Student: The target is an integrase repeat-containing protein from Gammaproteobacteria.

Target sequence: MKKCFYATYAEAQQATQALGIKTMLEYQRRRREDPRLHSNPDKTYAADWQSWPQFLGTADKFYATLAEAQQATQALGITSKEEYQRRRREDPRLSSSPHATYAADWQSWPQFLGSADKFYATLAEAQQATQALGITSKEE

Starting minibinder: SKEMEQKIKNLFKNWDEPIPGAEEFMEKLIKYFAADDDDEENEIDVDEMSEEQKDFFEYASEVLR

The two are predicted to dock like this:
Amino acid sequence: MKKCFYATYAEAQQATQALGIKTMLEYQRRRREDPRLHSNPDKTYAADWQSWPQFLGTADKFYATLAEAQQATQALGITSKEEYQRRRREDPRLSSSPHATYAADWQSWPQFLGSADKFYATLAEAQQATQALGITSKEE
Amino acid sequence: SKEMEQKIKNLFKNWDEPIPGAEEFMEKLIKYFAADDDDEENEIDVDEMSEEQKDFFEYASEVLR
């Protein structure tokens, strides 16, 4: 059997949606159900590619913009990532993965939740902040 | 693809959450995103990822092209 990927974005999109795949992680898990699905469709169909939500047909399900999703999240009184994941189903238009859904505008969970006060959550973030200030950290 | 490797390193550097096993995971993602079309050589197993790794992978998959 020859490996023959779908020739066009539209064909790959239709085949993926016909399998009922709704997230990129699900795509990577289930794409082998159809051997004509490419592992990297965003690279293969780059000329037509917009986003995973657009490819999967889920973009209309969620708030159209980061700002709208942010406002809806804050209106529920949600103030942490953990709370968001637990309570997001109170509003069915909230994405389970807003960092992916709104990746073009995404900065951080503190920014999204309106709590971006001070935290560097990783060494990488601390290193970036240090470099932006022109500071060489020599922690012993 | 040196450019893809550098893009991935920059994304890790700018990511706002700690990622367990970041060095090994980054090497897997570099292979995945730099691969041409050989599914077996660039296979990635999302079921072996932590929740933090899945979150980063989702984000990277939207911003790397």

Tutor: All structures and binding effects here are predictions and may be mistaken.

Student: What do the binder replacements E40D, E62A and R65K do?

Tutor: They are predicted to be tolerated, with no clear gain, so the parent sequence stays. Asp40 gains a salt bridge to target Arg31, while Ala62 and Lys65 give up hydrogen bonds to the backbone of target Trp52 and Gln50. These changes may cancel.

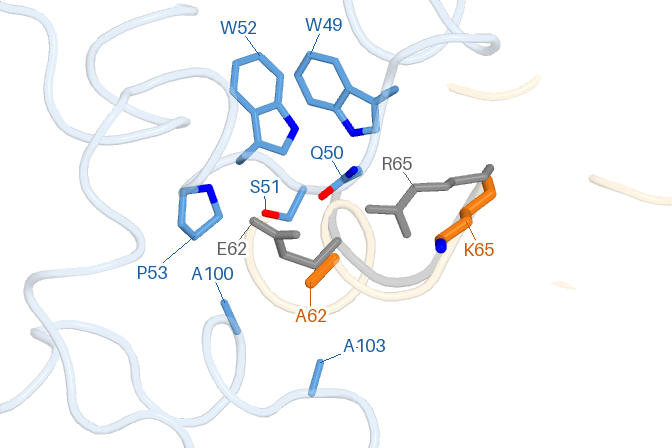
E62A and R65K near target Gln50, Trp52 and Ala100, with old side chains gray, new ones orange and target residues blue. Here and below, any dashes link polar atoms that lie close in one sampled model; some don't hold up in repeat predictions, and the text doesn't count them.

Student: What about E17Q, V46L and E62S?

Tutor: The modelled interface deteriorates sharply, leaving no reliable placement. Glu17 had paired with target Lys81, Val46 lay against target Leu25 and Arg29, and Glu62 reached target Trp52. Lost charge or extra bulk could be responsible.

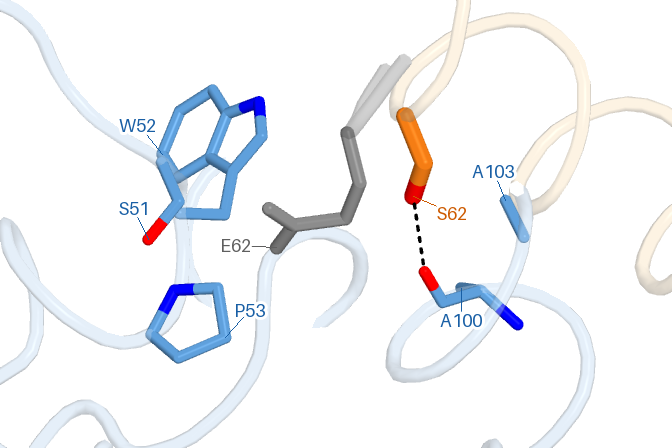
E62S beside target Ser51, Trp52, Ala100 and Ala103.

Student: And S61W alone?

Tutor: It is predicted to be highly damaging. Ser61, in binder helix 3, rests against target Met24. With tryptophan the binding position becomes uncertain, suggesting too little room for its rings.

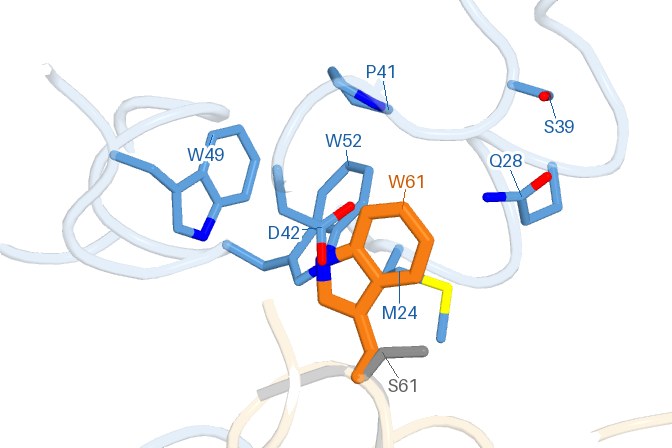
S61W laid onto the earlier pose, near target Met24, Gln28 and Trp52.

Student: Suppose F33Y accompanies E62A and R65K?

Tutor: This design is predicted to bind more tightly and becomes the parent sequence. Phe33, in helix 2, only grazed target Lys43, whereas Tyr33 hydrogen-bonds to it through the binder backbone. Ala62 touches target Ala100, and Lys65 makes no lasting contact. Those two replacements gave no gain alongside E40D, which points toward F33Y without isolating it.

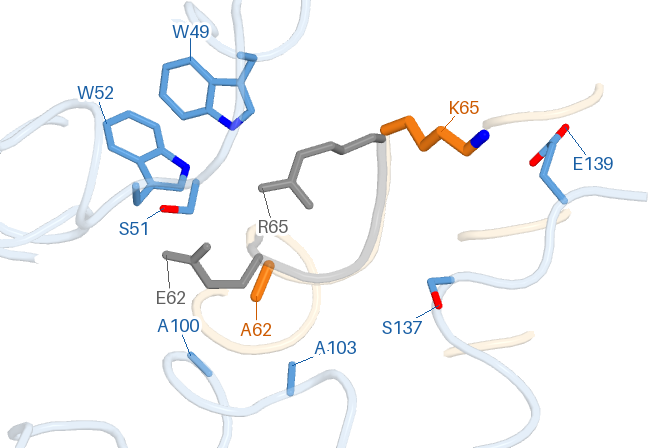
E62A and R65K near target Trp52, Ala100 and Ala103.

Student: How do N14Q, E58Q and A62G fare?

Tutor: Predicted binding is much weaker. Position 14 stays off the interface, and Gln58 keeps the glutamate's contacts with target Met24, Leu25, Ser97 and His99, though not its charge. Gly62 hardly reaches target Ala100 and may loosen helix 3.

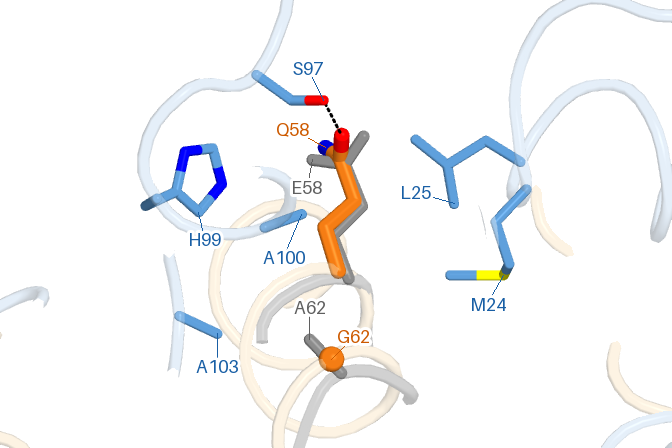
E58Q and A62G near target Met24, Leu25, Ser97, His99 and Ala100.

Student: What follows from Y33F, D39R and L64F?

Tutor: The modelled interface deteriorates greatly. Phe33 keeps the backbone bond to target Lys43, and position 64 still just brushes target Asp42. Loop residue Asp39 had bonded to target Arg31 and Ser39, but arginine loses both, so charge reversal is a plausible cause.

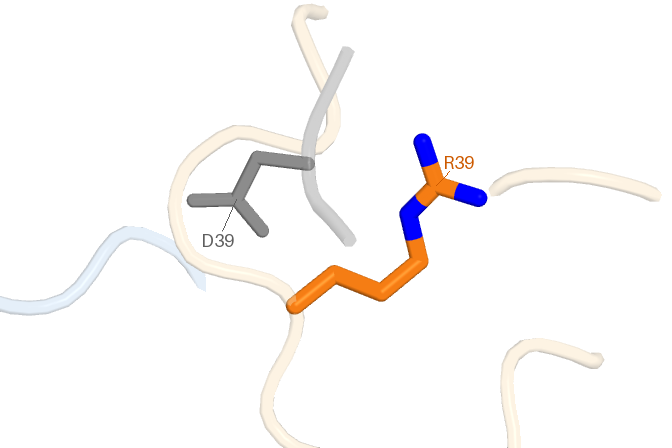
D39R, with the old binder laid onto the new pose and no target residue close enough to draw.

Student: What does L11E do in helix 1?

Tutor: It is predicted to be damaging. Neither residue holds a target contact, yet binder Asp36 loses its bonds to target His38 and Lys43. A charge replacing a hydrophobic side chain may disturb the binder's own fold.

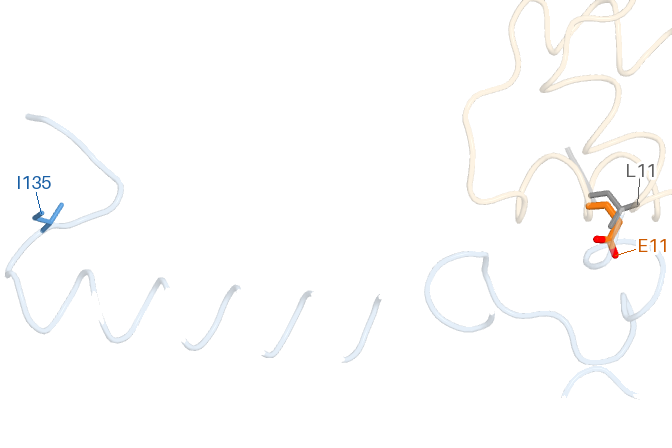
L11E with target Ile135.

Student: And E3D, V46K and D55E?

Tutor: Binding is predicted to be far weaker, with no dependable pose. Position 3 had no steady contact, Val46 touched target Leu25 and Gln28, and Asp55 paired with target Lys81. Lysine may be unwelcome near target Arg29, but the replacements cannot be separated.

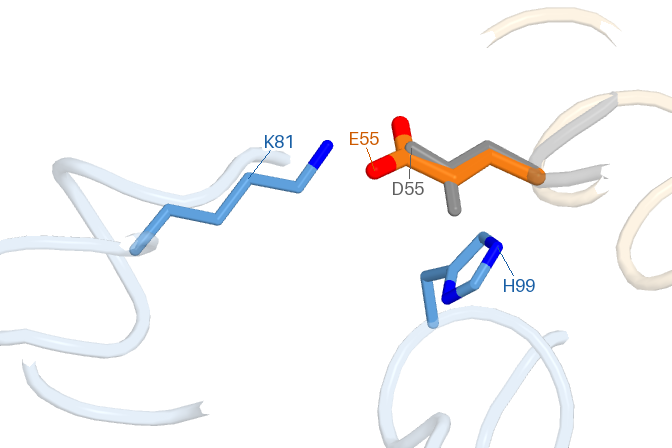
D55E laid onto the earlier pose, beside target Lys81 and His99.

Student: What about V46Y by itself?

Tutor: This is predicted to be severely damaging, and the binder finds no convincing position. The loop's compact valine sat against target Leu25 and Gln28, where a large ring probably cannot fit.

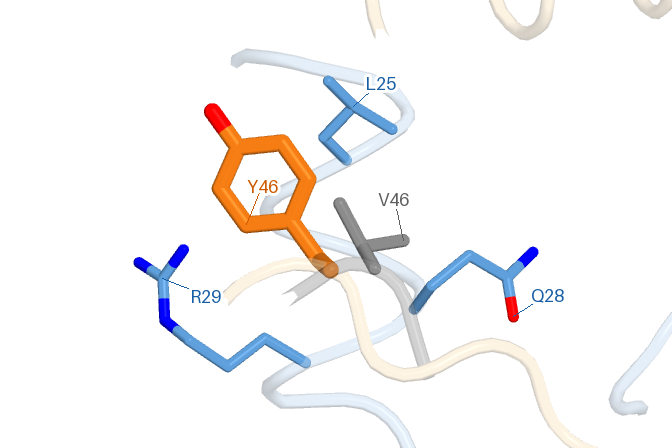
V46Y beside target Leu25, Gln28 and Arg29.

Student: And D55Y by itself?

Tutor: The modelled interface improves, and this design becomes the parent sequence. The helix 3 aspartate formed a salt bridge with target Lys81. Tyrosine instead lies against target Lys81 and His99, keeps the backbone bond to His99 and hydrogen-bonds to target Trp109. A ring with a polar tip apparently outweighs the lost charge pair.

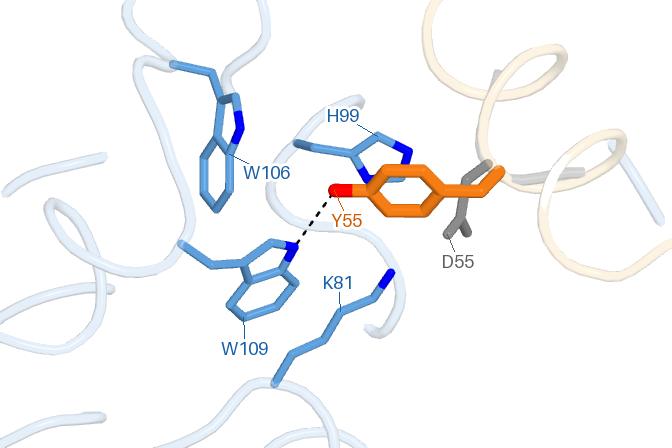
D55Y among target Lys81, His99, Trp106 and Trp109.

Student: What happens with Y32Q, F57L and Y59H?

Tutor: The design is predicted to bind much more weakly, without a trustworthy pose. Tyr32 had hydrogen-bonded to target Gln28, Ser39 and Asn40. Phe57 covered target Met24, Leu25 and Gln28, while Tyr59 met target His99 and Ala103. Smaller side chains probably cover these surfaces poorly.

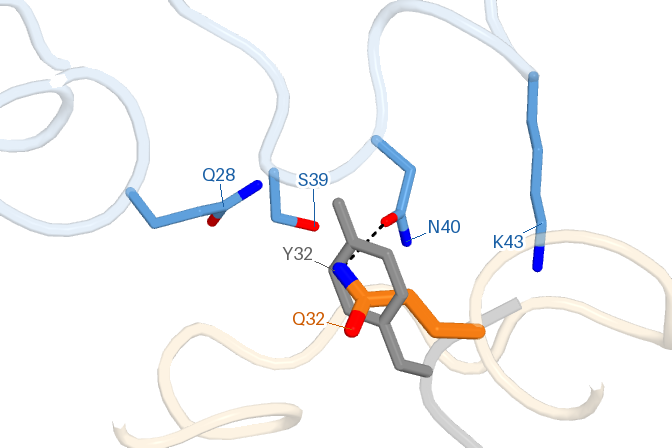
Y32Q near target Gln28, Ser39, Asn40 and Lys43.

Student: What does Y59S do alone?

Tutor: It is predicted to be very damaging. Serine scarcely reaches target His99 and loses Ala103, and binder Tyr55 loses its bond to target Trp109. The ring at 59 seems to provide packing and steady helix 3.

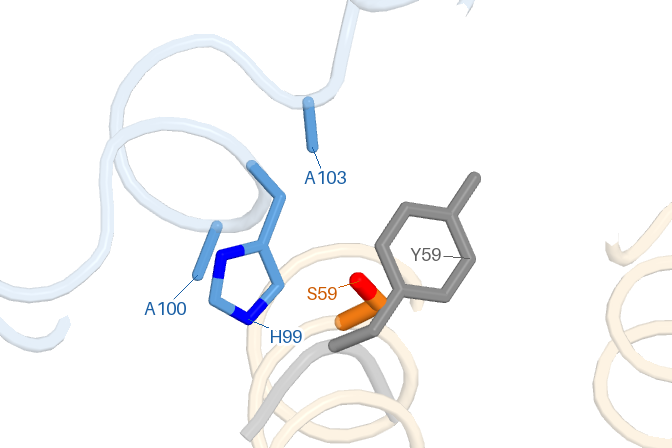
Y59S near target His99, Ala100 and Ala103.

Student: How about Y55L, F57I and Y59V?

Tutor: The modelled interface deteriorates badly, and no pose is credible. The original rings covered target Met24, Leu25, Lys81 and His99. All the replacements are hydrophobic, so hydrophobicity alone appears insufficient.

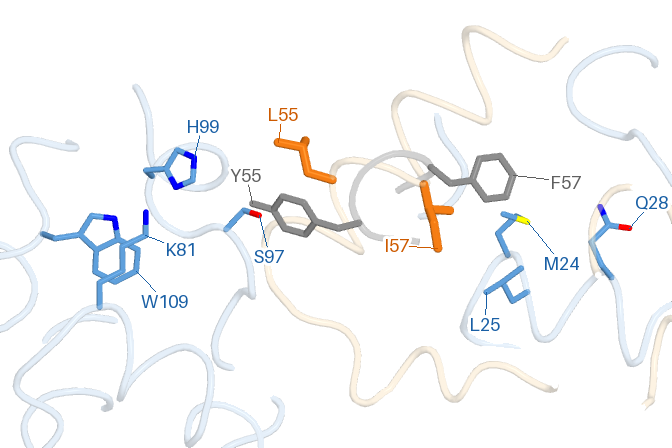
F57I and Y55L near target Met24, Leu25, Lys81 and His99.

Student: And Q6K, I8V and Y55W?

Tutor: Predicted binding is weaker. Positions 6 and 8 remain off the interface. Trp55 touches target Lys81, Gln85, His99 and Trp109 but lacks tyrosine's hydrogen bond to Trp109. That loss may matter, as may the helix 1 changes.

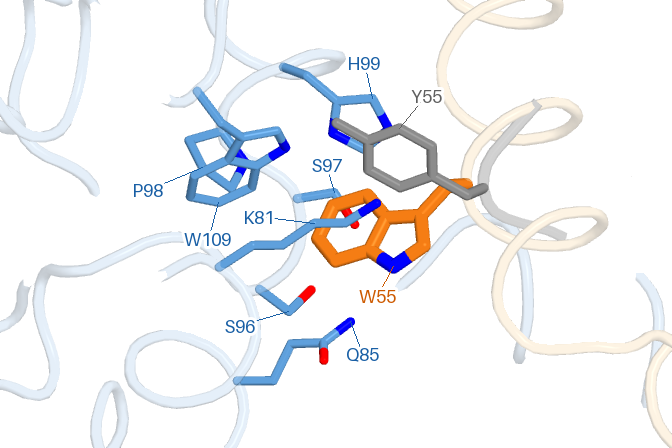
Y55W among target Lys81, Gln85, His99 and Trp109.

Student: What comes of Y55K, Y59G and A62Q?

Tutor: They are predicted to be strongly damaging, leaving the placement unresolved. Both rings against target His99 disappear, and a longer side chain replaces the alanine beside target Ala100. Lys55 might also repel target Lys81.

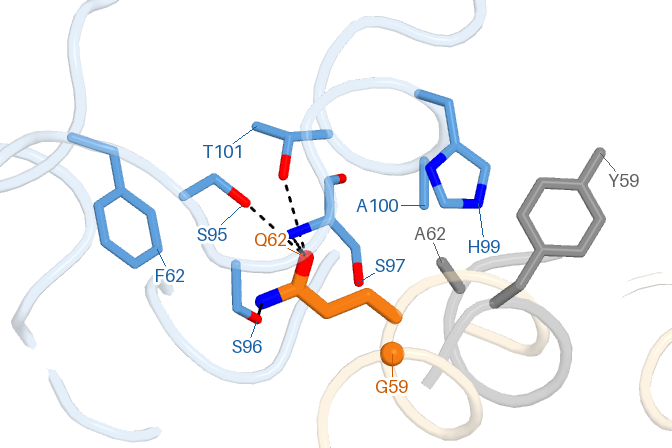
A62Q and Y59G near target Ser97, His99 and Ala100.

Student: What about A35S, Y55W and F57Y?

Tutor: The modelled interface deteriorates markedly, and the binder shifts. Ser35 loses alanine's backbone bond to target Lys43, and Trp55 again lacks the hydrogen bond to target Trp109. Tyr57 keeps phenylalanine's partners, though its hydroxyl may be awkward there. No single culprit is established.

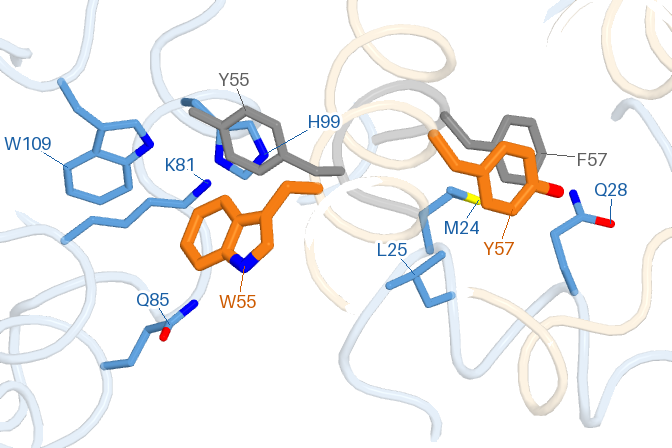
Y55W and F57Y near target Met24, Leu25, Lys81, His99 and Trp109.

Student: And D47N, Y59L and L64Q?

Tutor: Much weaker binding is predicted, with no settled pose. Asn47 removes the charge that paired with target Arg29, and Leu59 removes the ring against target His99. Either could matter. Leu64 had only skimmed target Asp42.

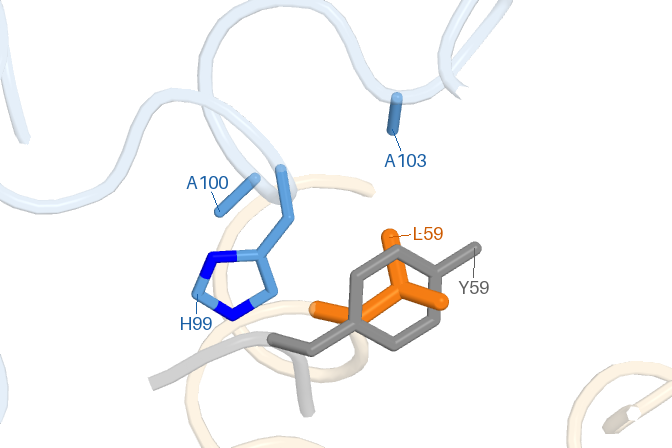
Y59L beside target His99, Ala100 and Ala103.

Student: What does D37V do?

Tutor: It is predicted to be tolerated, with little change, so the parent sequence stays. Loop residue Asp37 touched target Phe5 and hydrogen-bonded to target His38 and Ser39, while valine only brushes His38. The contacts do not explain why this costs so little.

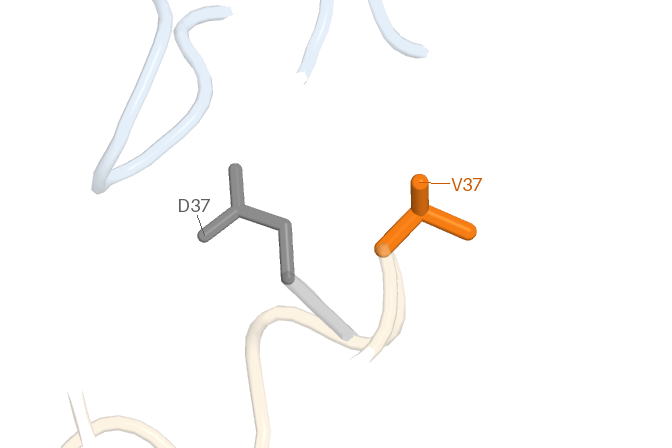
D37V, with the old binder laid onto the new pose and no target residue close enough to draw.

Student: Which design is best overall?

Tutor: The one carrying F33Y, D55Y, E62A and R65K, which is predicted to bind far more tightly than the start.

Final sequence: SKEMEQKIKNLFKNWDEPIPGAEEFMEKLIKYYAADDDDEENEIDVDEMSEEQKYFFEYASAVLK

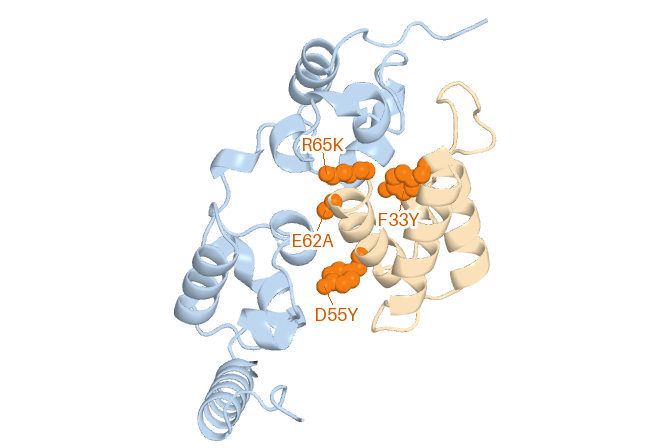
The final complex, with the target pale blue, the binder pale orange and side chains that differ from the start as orange spheres.

Student: What does this target want from a binder?

Tutor: The predictions favor aromatic residues on binder helix 3: Tyr55 against target Lys81, His99 and Trp109, and Tyr59 against target His99 and Ala103. They also favor compact Val46 by target Leu25 and small Ser61 by target Met24.

Evidence from combined replacements is less certain. It supports Phe57 over target Met24 and Leu25, Tyr32 bonding to target Gln28 and Asn40, Ala62 by target Ala100, and acidic residues at binder positions 39 and 47, near the target's arginines. Binder residues 33 to 35 hold target Lys43 through their backbone.

The predictions argue against large rings at binder positions 46 and 61, shrinking Tyr59, and putting a charge in place of Leu11.